Nanobody side chains at the surface of the toxin RelE

The target was RelE, an addiction module toxin from an alphaproteobacterium, and the sequence used may represent just one domain. The binder was a nanobody, with each chain numbered sequentially rather than by an antibody scheme. All structures were computed, and every binding outcome was inferred from them without any measurement.

Target sequence: MFTVVENPYFIKKASKILTDEQRIELIDFISVNYNRGDTISGSGGVKKLRFAHQTGKGKSGASRVIYLVLDQKGCVHLIDIFEKNTKENLSDADKNAMKKLTEILKK

Starting nanobody: QVQLVESGGGLVQSGDSLRLSCTASGRTFGEFVMGWYRQAPGKRRELVADILIIRSTLYADSVKGRFTISRDNTKDTVYLQMNSLKPEDTAVYYCNAVHIITSVEYWGKGTQVTVSS

Computed backbone of the complex, before any changes:
Amino acid sequence: MFTVVENPYFIKKASKILTDEQRIELIDFISVNYNRGDTISGSGGVKKLRFAHQTGKGKSGASRVIYLVLDQKGCVHLIDIFEKNTKENLSDADKNAMKKLTEILKK
Amino acid sequence: QVQLVESGGGLVQSGDSLRLSCTASGRTFGEFVMGWYRQAPGKRRELVADILIIRSTLYADSVKGRFTISRDNTKDTVYLQMNSLKPEDTAVYYCNAVHIITSVEYWGKGTQVTVSS
Repeated sequence: MFTVVENPYFIKKASKILTDEQRIELIDFISVNYNRGDTISGSGGVKKLRFAHQTGKGKSGASRVIYLVLDQKGCVHLIDIFEKNTKENLSDADKNAMKKLTEILKK
Repeated sequence: QVQLVESGGGLVQSGDSLRLSCTASGRTFGEFVMGWYRQAPGKRRELVADILIIRSTLYADSVKGRFTISRDNTKDTVYLQMNSLKPEDTAVYYCNAVHIITSVEYWGKGTQVTVSS
């Protein structure tokens, strides 16, 4: 079980999509299932994972969670969250930005 | 230290558009969530929009659909495109930078936006 770290931006965005109970469910799920997400190619190891939930504060019963696993530190950084279908494809610029972000988080 | 310089404010008519810019100098721009806040006379400062380096955005409900935040990481600049302006949008608009790990915060001096009816 890994420690889940919520970055300040993630907290703000998740609060508009998930109830407090759903956020706790997500944290518990990720702490055990952090390896189930798909790695985003070209991102430096950032993963995406679909988290199914009942409709919370948003319009969707599912969210895409963007996170980074730091195996050597035993933690998972929750970076961002989207309602389903908000953004389907990442540009090369977005992937390069994620790579820079992973370098910052791995320090 | 990060220094933030806003520009683009002014006096406009209801229904007009304005584009605000904020240029950052100092530490690495990509480490920051960039954003715009506003404060009307006698009111608390409120979030208008935030944007992460991967261009994920968050908007206040009162501006959603009318305002667009964007960032140019090659120019260390964040923009706020404000369309369909209303008198209620009258405020001093502040650029904000929040470090994604430490939460250390930096503010610009602000730029005035005045929307007449």

The starting design lay across two target helices. On the N-terminal helix, target Y9 was surrounded by binder V33, D50, L52, S56 and T57. Binder L58 rested against target K12 and K16, which formed salt bridges with binder D50 and D61, respectively. On the C-terminal helix, binder I53 and I54 met target A97, while binder E31, I100 and I101 gathered around target I104. Each variant was made from the running best, initially this design, and compared with it.

1. D50R/S56D/S103T changed two positions in CDR2 and one in CDR3. Binder D50 had touched target Y9 and paired with K12. Binder S56 had hydrogen-bonded to target Y9, K13 and D80, and binder S103 had grazed target P8. The variant was predicted to bind far worse and was dropped. It had no reliable pose, but charge offered a plausible explanation: arginine would face a target lysine, and aspartate a target aspartate.

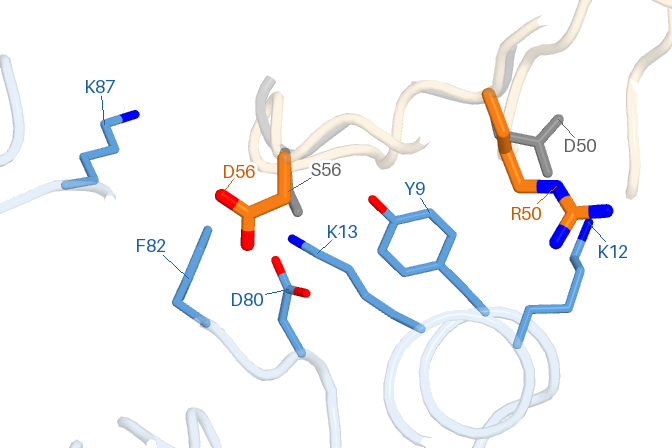
S56D and D50R are overlaid on the earlier pose near target Y9, K12, K13 and D80, with old side chains gray, new ones orange and target residues blue. The close-ups each come from a single predicted structure, whose polar contacts are dashed; the description keeps to bonds found in a majority of the models.

2. R55Y replaced a CDR2 arginine that had formed a salt bridge with target D94. Predicted binding was essentially unchanged, and the running best stayed. The tyrosine lay against target I66, F82, L90 and M98 in a shifted pose, while binder I54 lost its contacts with target A97 and M98. The new hydrophobic contacts may simply have offset those surrendered.

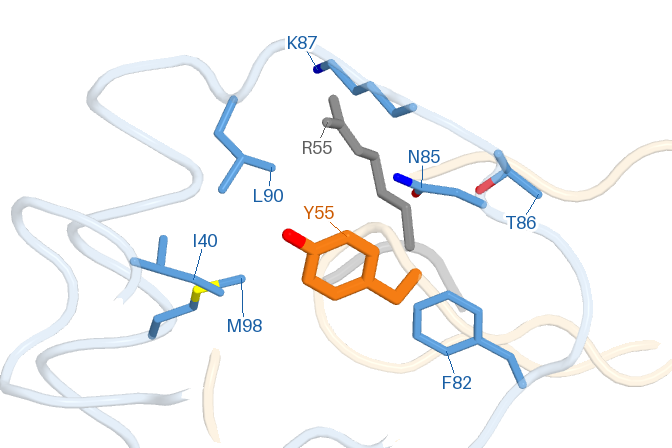
R55Y is shown near target F82, L90 and M98, with the old binder overlaid on the new pose.

3. L58F/I100V altered binder L58, which had leaned on target K12 and K16, and binder I100 of CDR3, which had met target L101 and I104. The modelled interaction got much weaker, and the pair was discarded. No trustworthy pose emerged. The ring may have crowded the lysines, or the shorter valine may have left a hydrophobic gap.

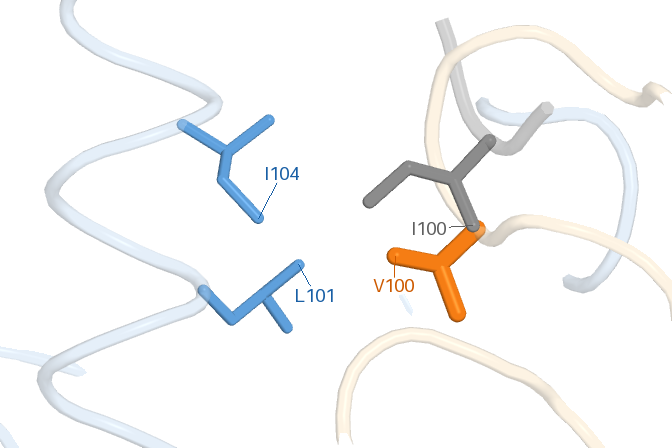
I100V is shown beside target L101 and I104.

4. D50Y/I53E changed two CDR2 residues: D50, the partner of target Y9 and K12, and I53, which had rested on target A97. Predicted binding was sharply reduced, so neither was kept. The complex could not be modelled with confidence. Losing the salt bridge was one possible cause, and placing a carboxylate against a nonpolar helix surface was another.

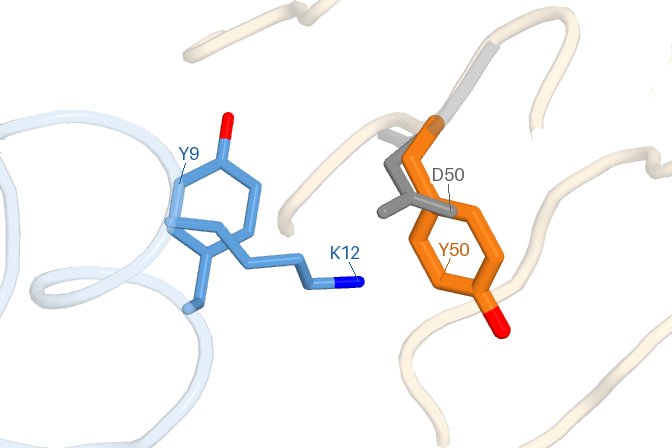
D50Y is overlaid on the earlier pose beside target Y9 and K12.

5. R55K/S56T made conservative substitutions at binder R55, paired with target D94, and binder S56, hydrogen-bonded to target Y9, K13 and D80. This variant was predicted to bind worse and was set aside. Its placement was uncertain. Threonine retains a hydroxyl, but its extra methyl may have fitted poorly among the serine's partners; the lysine's share was not separated out.

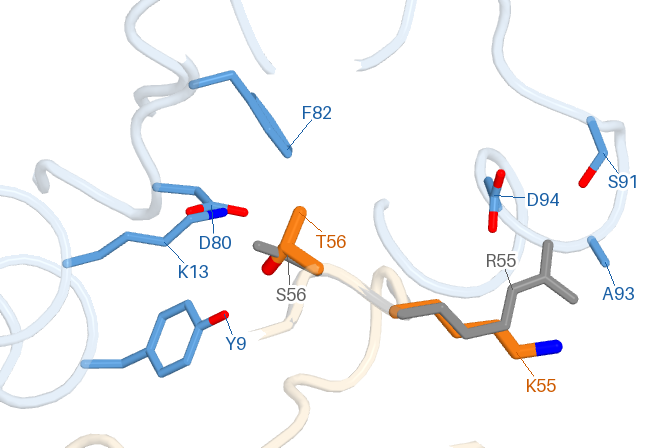
S56T and R55K are overlaid on the earlier pose near target Y9, K13, D80 and D94.

6. G30I added a side chain in CDR1, where glycine had only brushed target I104. The modelled interaction got stronger, and the variant became the running best. The isoleucine also made only slight contact with target I104, while binder I100 gained a contact with target N7. These small changes did not clearly explain the result, although replacing a flexible glycine might have steadied the loop.

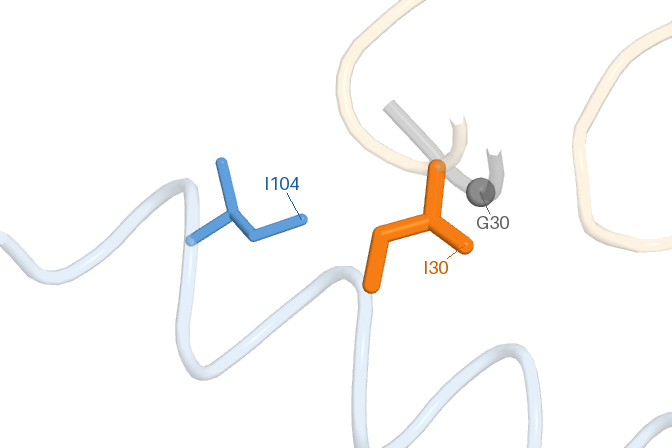
G30I is shown beside target I104.

7. T28H/V33I changed CDR1 at T28, which had no persistent target contact, and V33, which had touched target Y9. Predicted binding was improved, and both mutations were carried forward. Binder H28 likewise found no lasting partner, and binder I33 remained against target Y9. The longer side chain may have fitted the ring more closely, but neither mutation was tested alone.

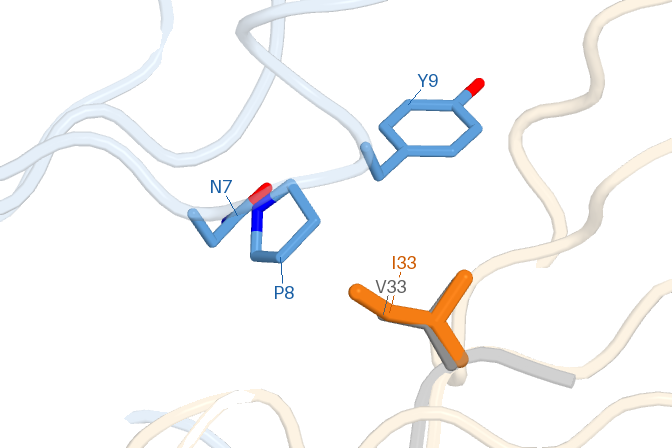
V33I is shown with target N7, P8 and Y9.

8. L52T/S56R/L58F changed three CDR2 residues around target Y9. Binder L52 had also touched target D80, binder S56 had held its hydrogen bonds, and binder L58 had reached target K12, K13 and K16. The variant was predicted to bind much worse and was not retained. No dependable pose was found. Arginine was probably too long for the serine's site, though the other two mutations could also have disturbed the packing.

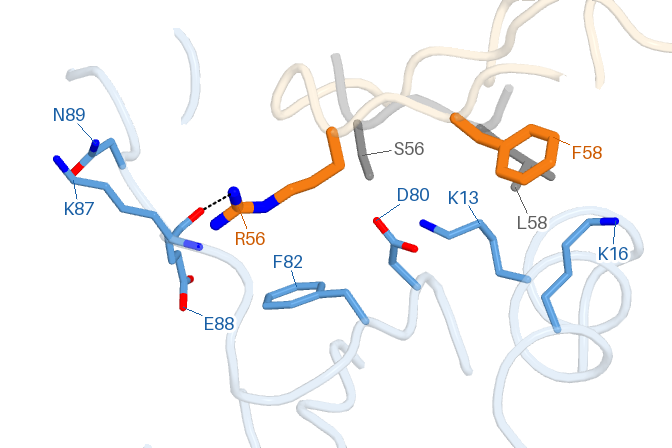
S56R and L58F are shown near target K13, K16, D80 and F82.

9. R55P replaced a binder arginine that, in the running best, only skimmed target A93 and D94. The modelled interaction stayed about the same, and proline was not adopted. It rested against target D94, and binder S56 gained packing against target Y9. As with tyrosine earlier, the result suggested that position 55 did not need a positive charge.

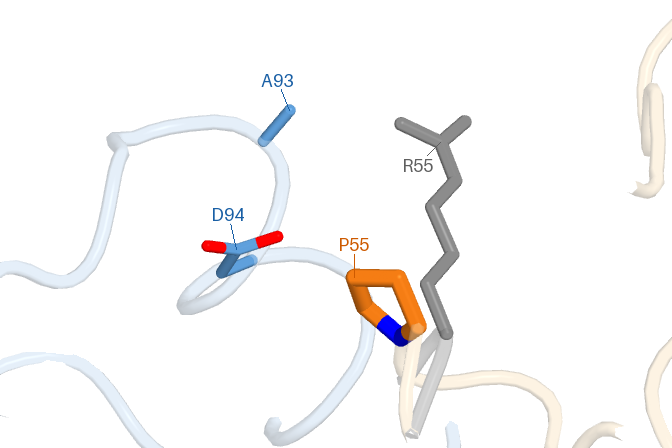
R55P is shown beside target A93 and D94.

10. I54A/S56V/T57V altered binder I54, which had covered target A97 and M98, the hydrogen-bonding binder S56, and binder T57, whose backbone had bonded to target Y9. Predicted binding fell steeply, leaving the running best in place. The variant had no well-defined position on the target. Alanine would cover less of the helix and valine could not replace the serine hydroxyl, so several losses may have combined.

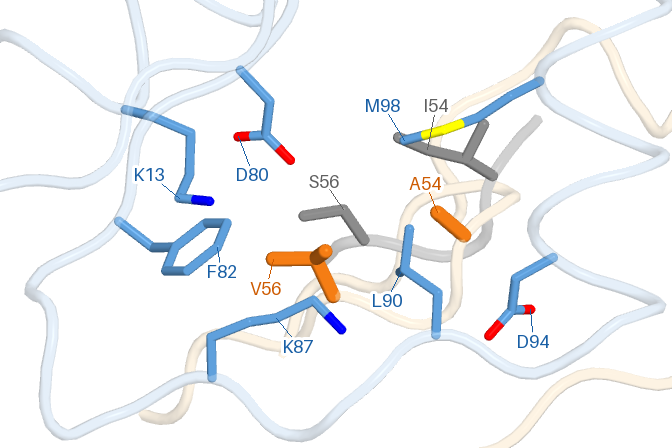
S56V and I54A are shown near target K13, D80, D94 and M98.

11. S56Y/T57V changed the two binder residues hydrogen-bonded to target Y9, of which S56 also bonded to target K13 and D80. The modelled interaction became far weaker, and the variant was dropped. Binder Y56 lay against target Y9 without those bonds, and binder V57 scarcely reached it. Binder D50 lost contact with target Y9, and binder I54 with target M98. Despite new contacts elsewhere, the bulky ring seemed to have unsettled CDR2.

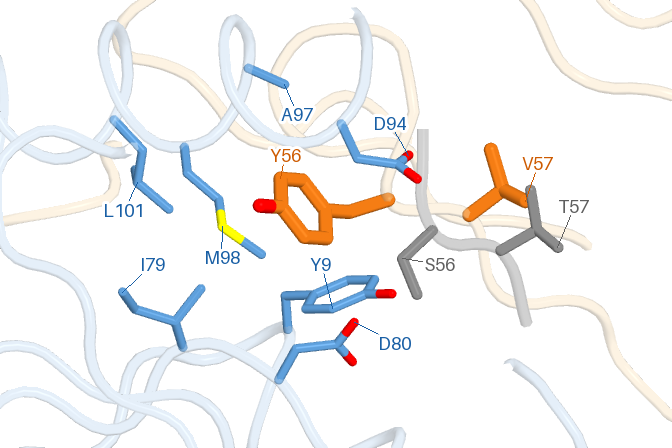
S56Y and T57V are shown near target Y9, I79, D80 and M98.

12. S56G removed only the binder side chain that had hydrogen-bonded to target Y9, K13 and D80. The variant was predicted to bind far worse, and serine was kept. No reliable pose remained. This single mutation isolated the importance of position 56. Because glycine adds no bulk, the likely cause was the missing hydroxyl, perhaps together with a looser backbone.

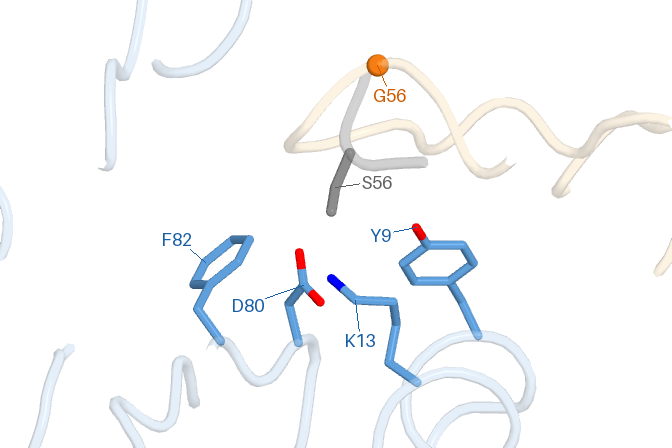
S56G is shown with target Y9, K13, D80 and F82.

13. S56K/S103A changed the same hydrogen-bonding serine along with binder S103, which had lightly touched target P8. Predicted binding was greatly reduced, and both mutations were discarded. The modelled placement was unreliable. Lysine might in principle pair with target D80, but it would bring a long, positive side chain close to target K13, making it the likelier cause.

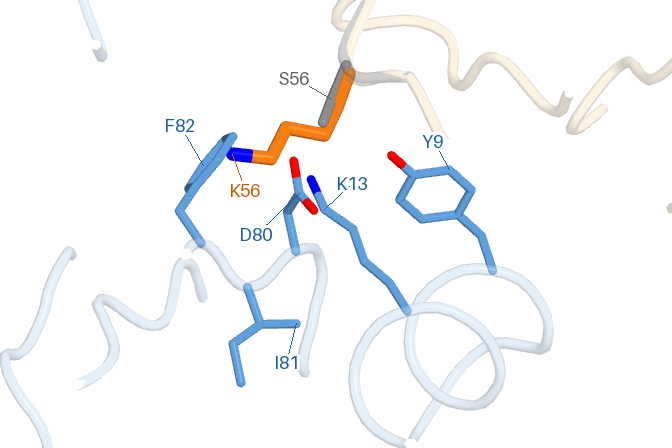
S56K is overlaid on the earlier pose near target Y9, K13, D80 and F82.

14. I54W enlarged the CDR2 residue that had lain against target A97 and M98. It was predicted to bind better and became the running best. The tryptophan touched target D94 and M98 on the helix and reached I79 on a strand. Binder L52 and I100 also gained contact with target I79, and binder H28 with target I104, although binder I100 left target N7. The broad indole probably filled the space between helix and strand more completely.

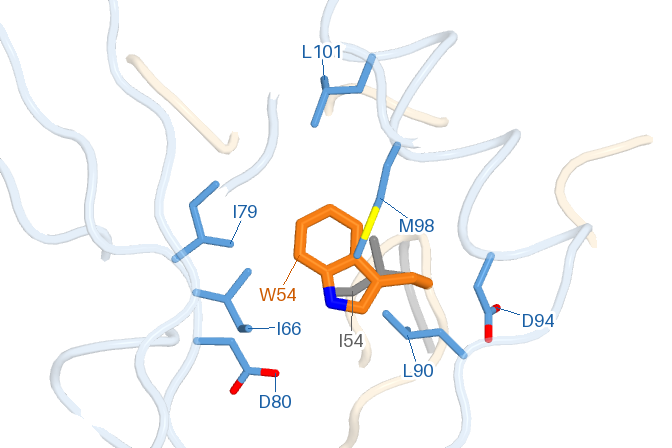
I54W is shown among target I66, I79, L90, D94, M98 and L101.

15. I53V/R55K/I101T changed three contacting residues. Binder I53 had met target A97 and L101, binder R55 had now bonded to target S91 and D94, and binder I101 had touched target L70, H77 and L105. The modelled interaction strengthened, and all three were carried forward. Binder V53 and K55 made only glancing contacts, while binder T101 retained target H77 and L105. These reduced contacts did not explain the gain, and no single mutation could be credited.

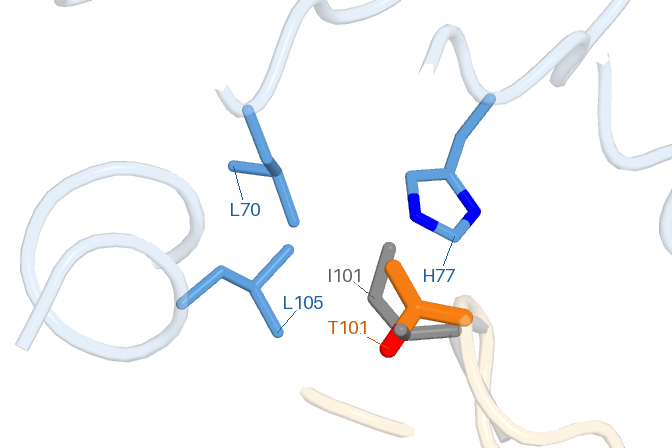
I101T is shown beside target L70, H77 and L105.

16. I30V shortened a CDR1 side chain that by now rested against target K100 and I104. Predicted binding was effectively unchanged, so isoleucine stayed. The valine touched target K100 and L101, and the salt bridge between binder D61 and target K16 disappeared. Either branched side chain appeared able to cover this part of the helix.

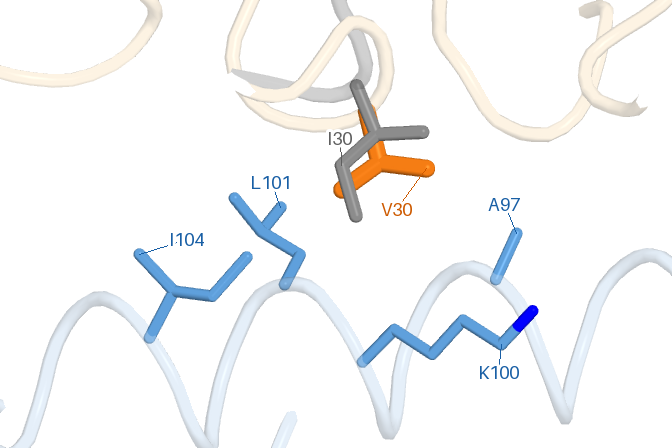
I30V is shown with target A97, K100, L101 and I104.

17. L58I rearranged the branching of a CDR2 residue that had contacted target Y9, K12, K13 and K16. The variant was predicted to bind about as well and did not replace the running best. Isoleucine kept only target Y9 and K13, and binder D61 again lost its bridge to target K16. The contacts with target K16 therefore seemed dispensable.

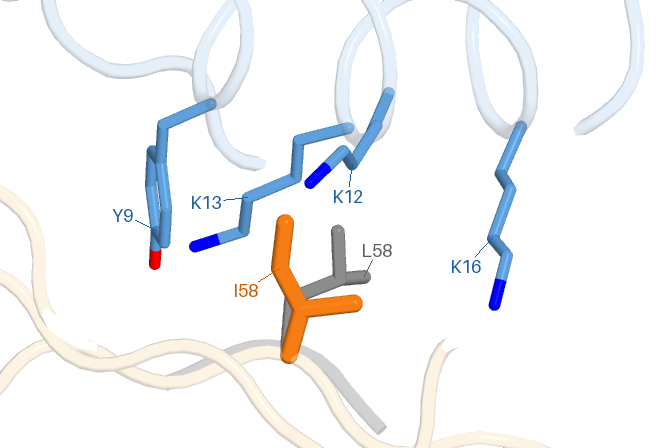
L58I is shown with target Y9, K12, K13 and K16.

18. I30L/I33R/H99G altered binder I30, against target K100 and I104, binder I33, against target N7 and Y9, and binder H99, which had grazed target L105. The modelled interaction weakened greatly, and the variant was discarded. Binder L30 kept only target K100, and binder G99 brushed target N7. Binder R33 still touched target Y9 but placed its positive charge near target K12. That repulsion was a plausible cause, though it was not isolated.

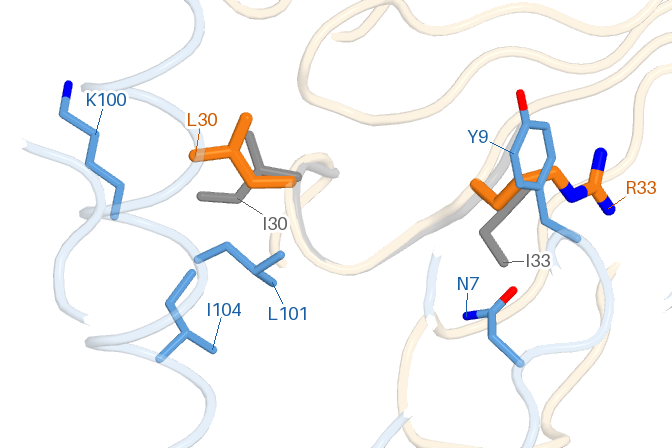
I30L and I33R are shown near target N7, Y9, K100, L101 and I104.

The best design overall was variant 15, carrying T28H/G30I/V33I/I53V/I54W/R55K/I101T. It was predicted to bind far better than the starting design, and its interface was modelled with confidence.

Final nanobody: QVQLVESGGGLVQSGDSLRLSCTASGRHFIEFIMGWYRQAPGKRRELVADILVWKSTLYADSVKGRFTISRDNTKDTVYLQMNSLKPEDTAVYYCNAVHITTSVEYWGKGTQVTVSS

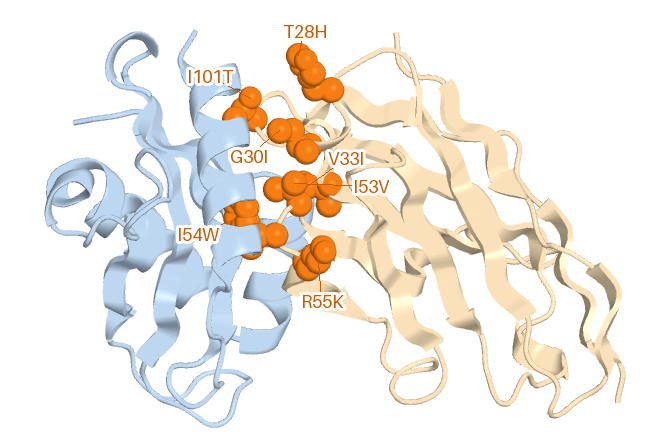
The whole final complex is shown with the target pale blue, the binder pale orange and side chains that differ from the start as orange spheres.

At the target's N-terminal helix, the predictions favored a small hydroxyl side chain at binder position 56, where serine bonded to target Y9, K13 and D80. Every variant that replaced it fared worse, although only glycine was tried alone. The favored designs surrounded target Y9 with aliphatic residues at binder positions 33, 52 and 58, and kept binder D50 opposite target K12. Variants that put arginine near target K12 or phenylalanine at binder position 58 did poorly, always in company with other mutations.

At the C-terminal helix and neighboring strand, the predictions favored hydrophobic coverage: a large aromatic residue at binder position 54 against target I79, M98 and L101, and isoleucine or valine at binder position 30 near target K100. Binder I100 remained against target I79, L101 and L105, while binder position 55 tolerated varied chemistry. Overall, the predictions favored filling this nonpolar surface while preserving the serine's hydrogen bonds and keeping positive charge away from target K12 and K13.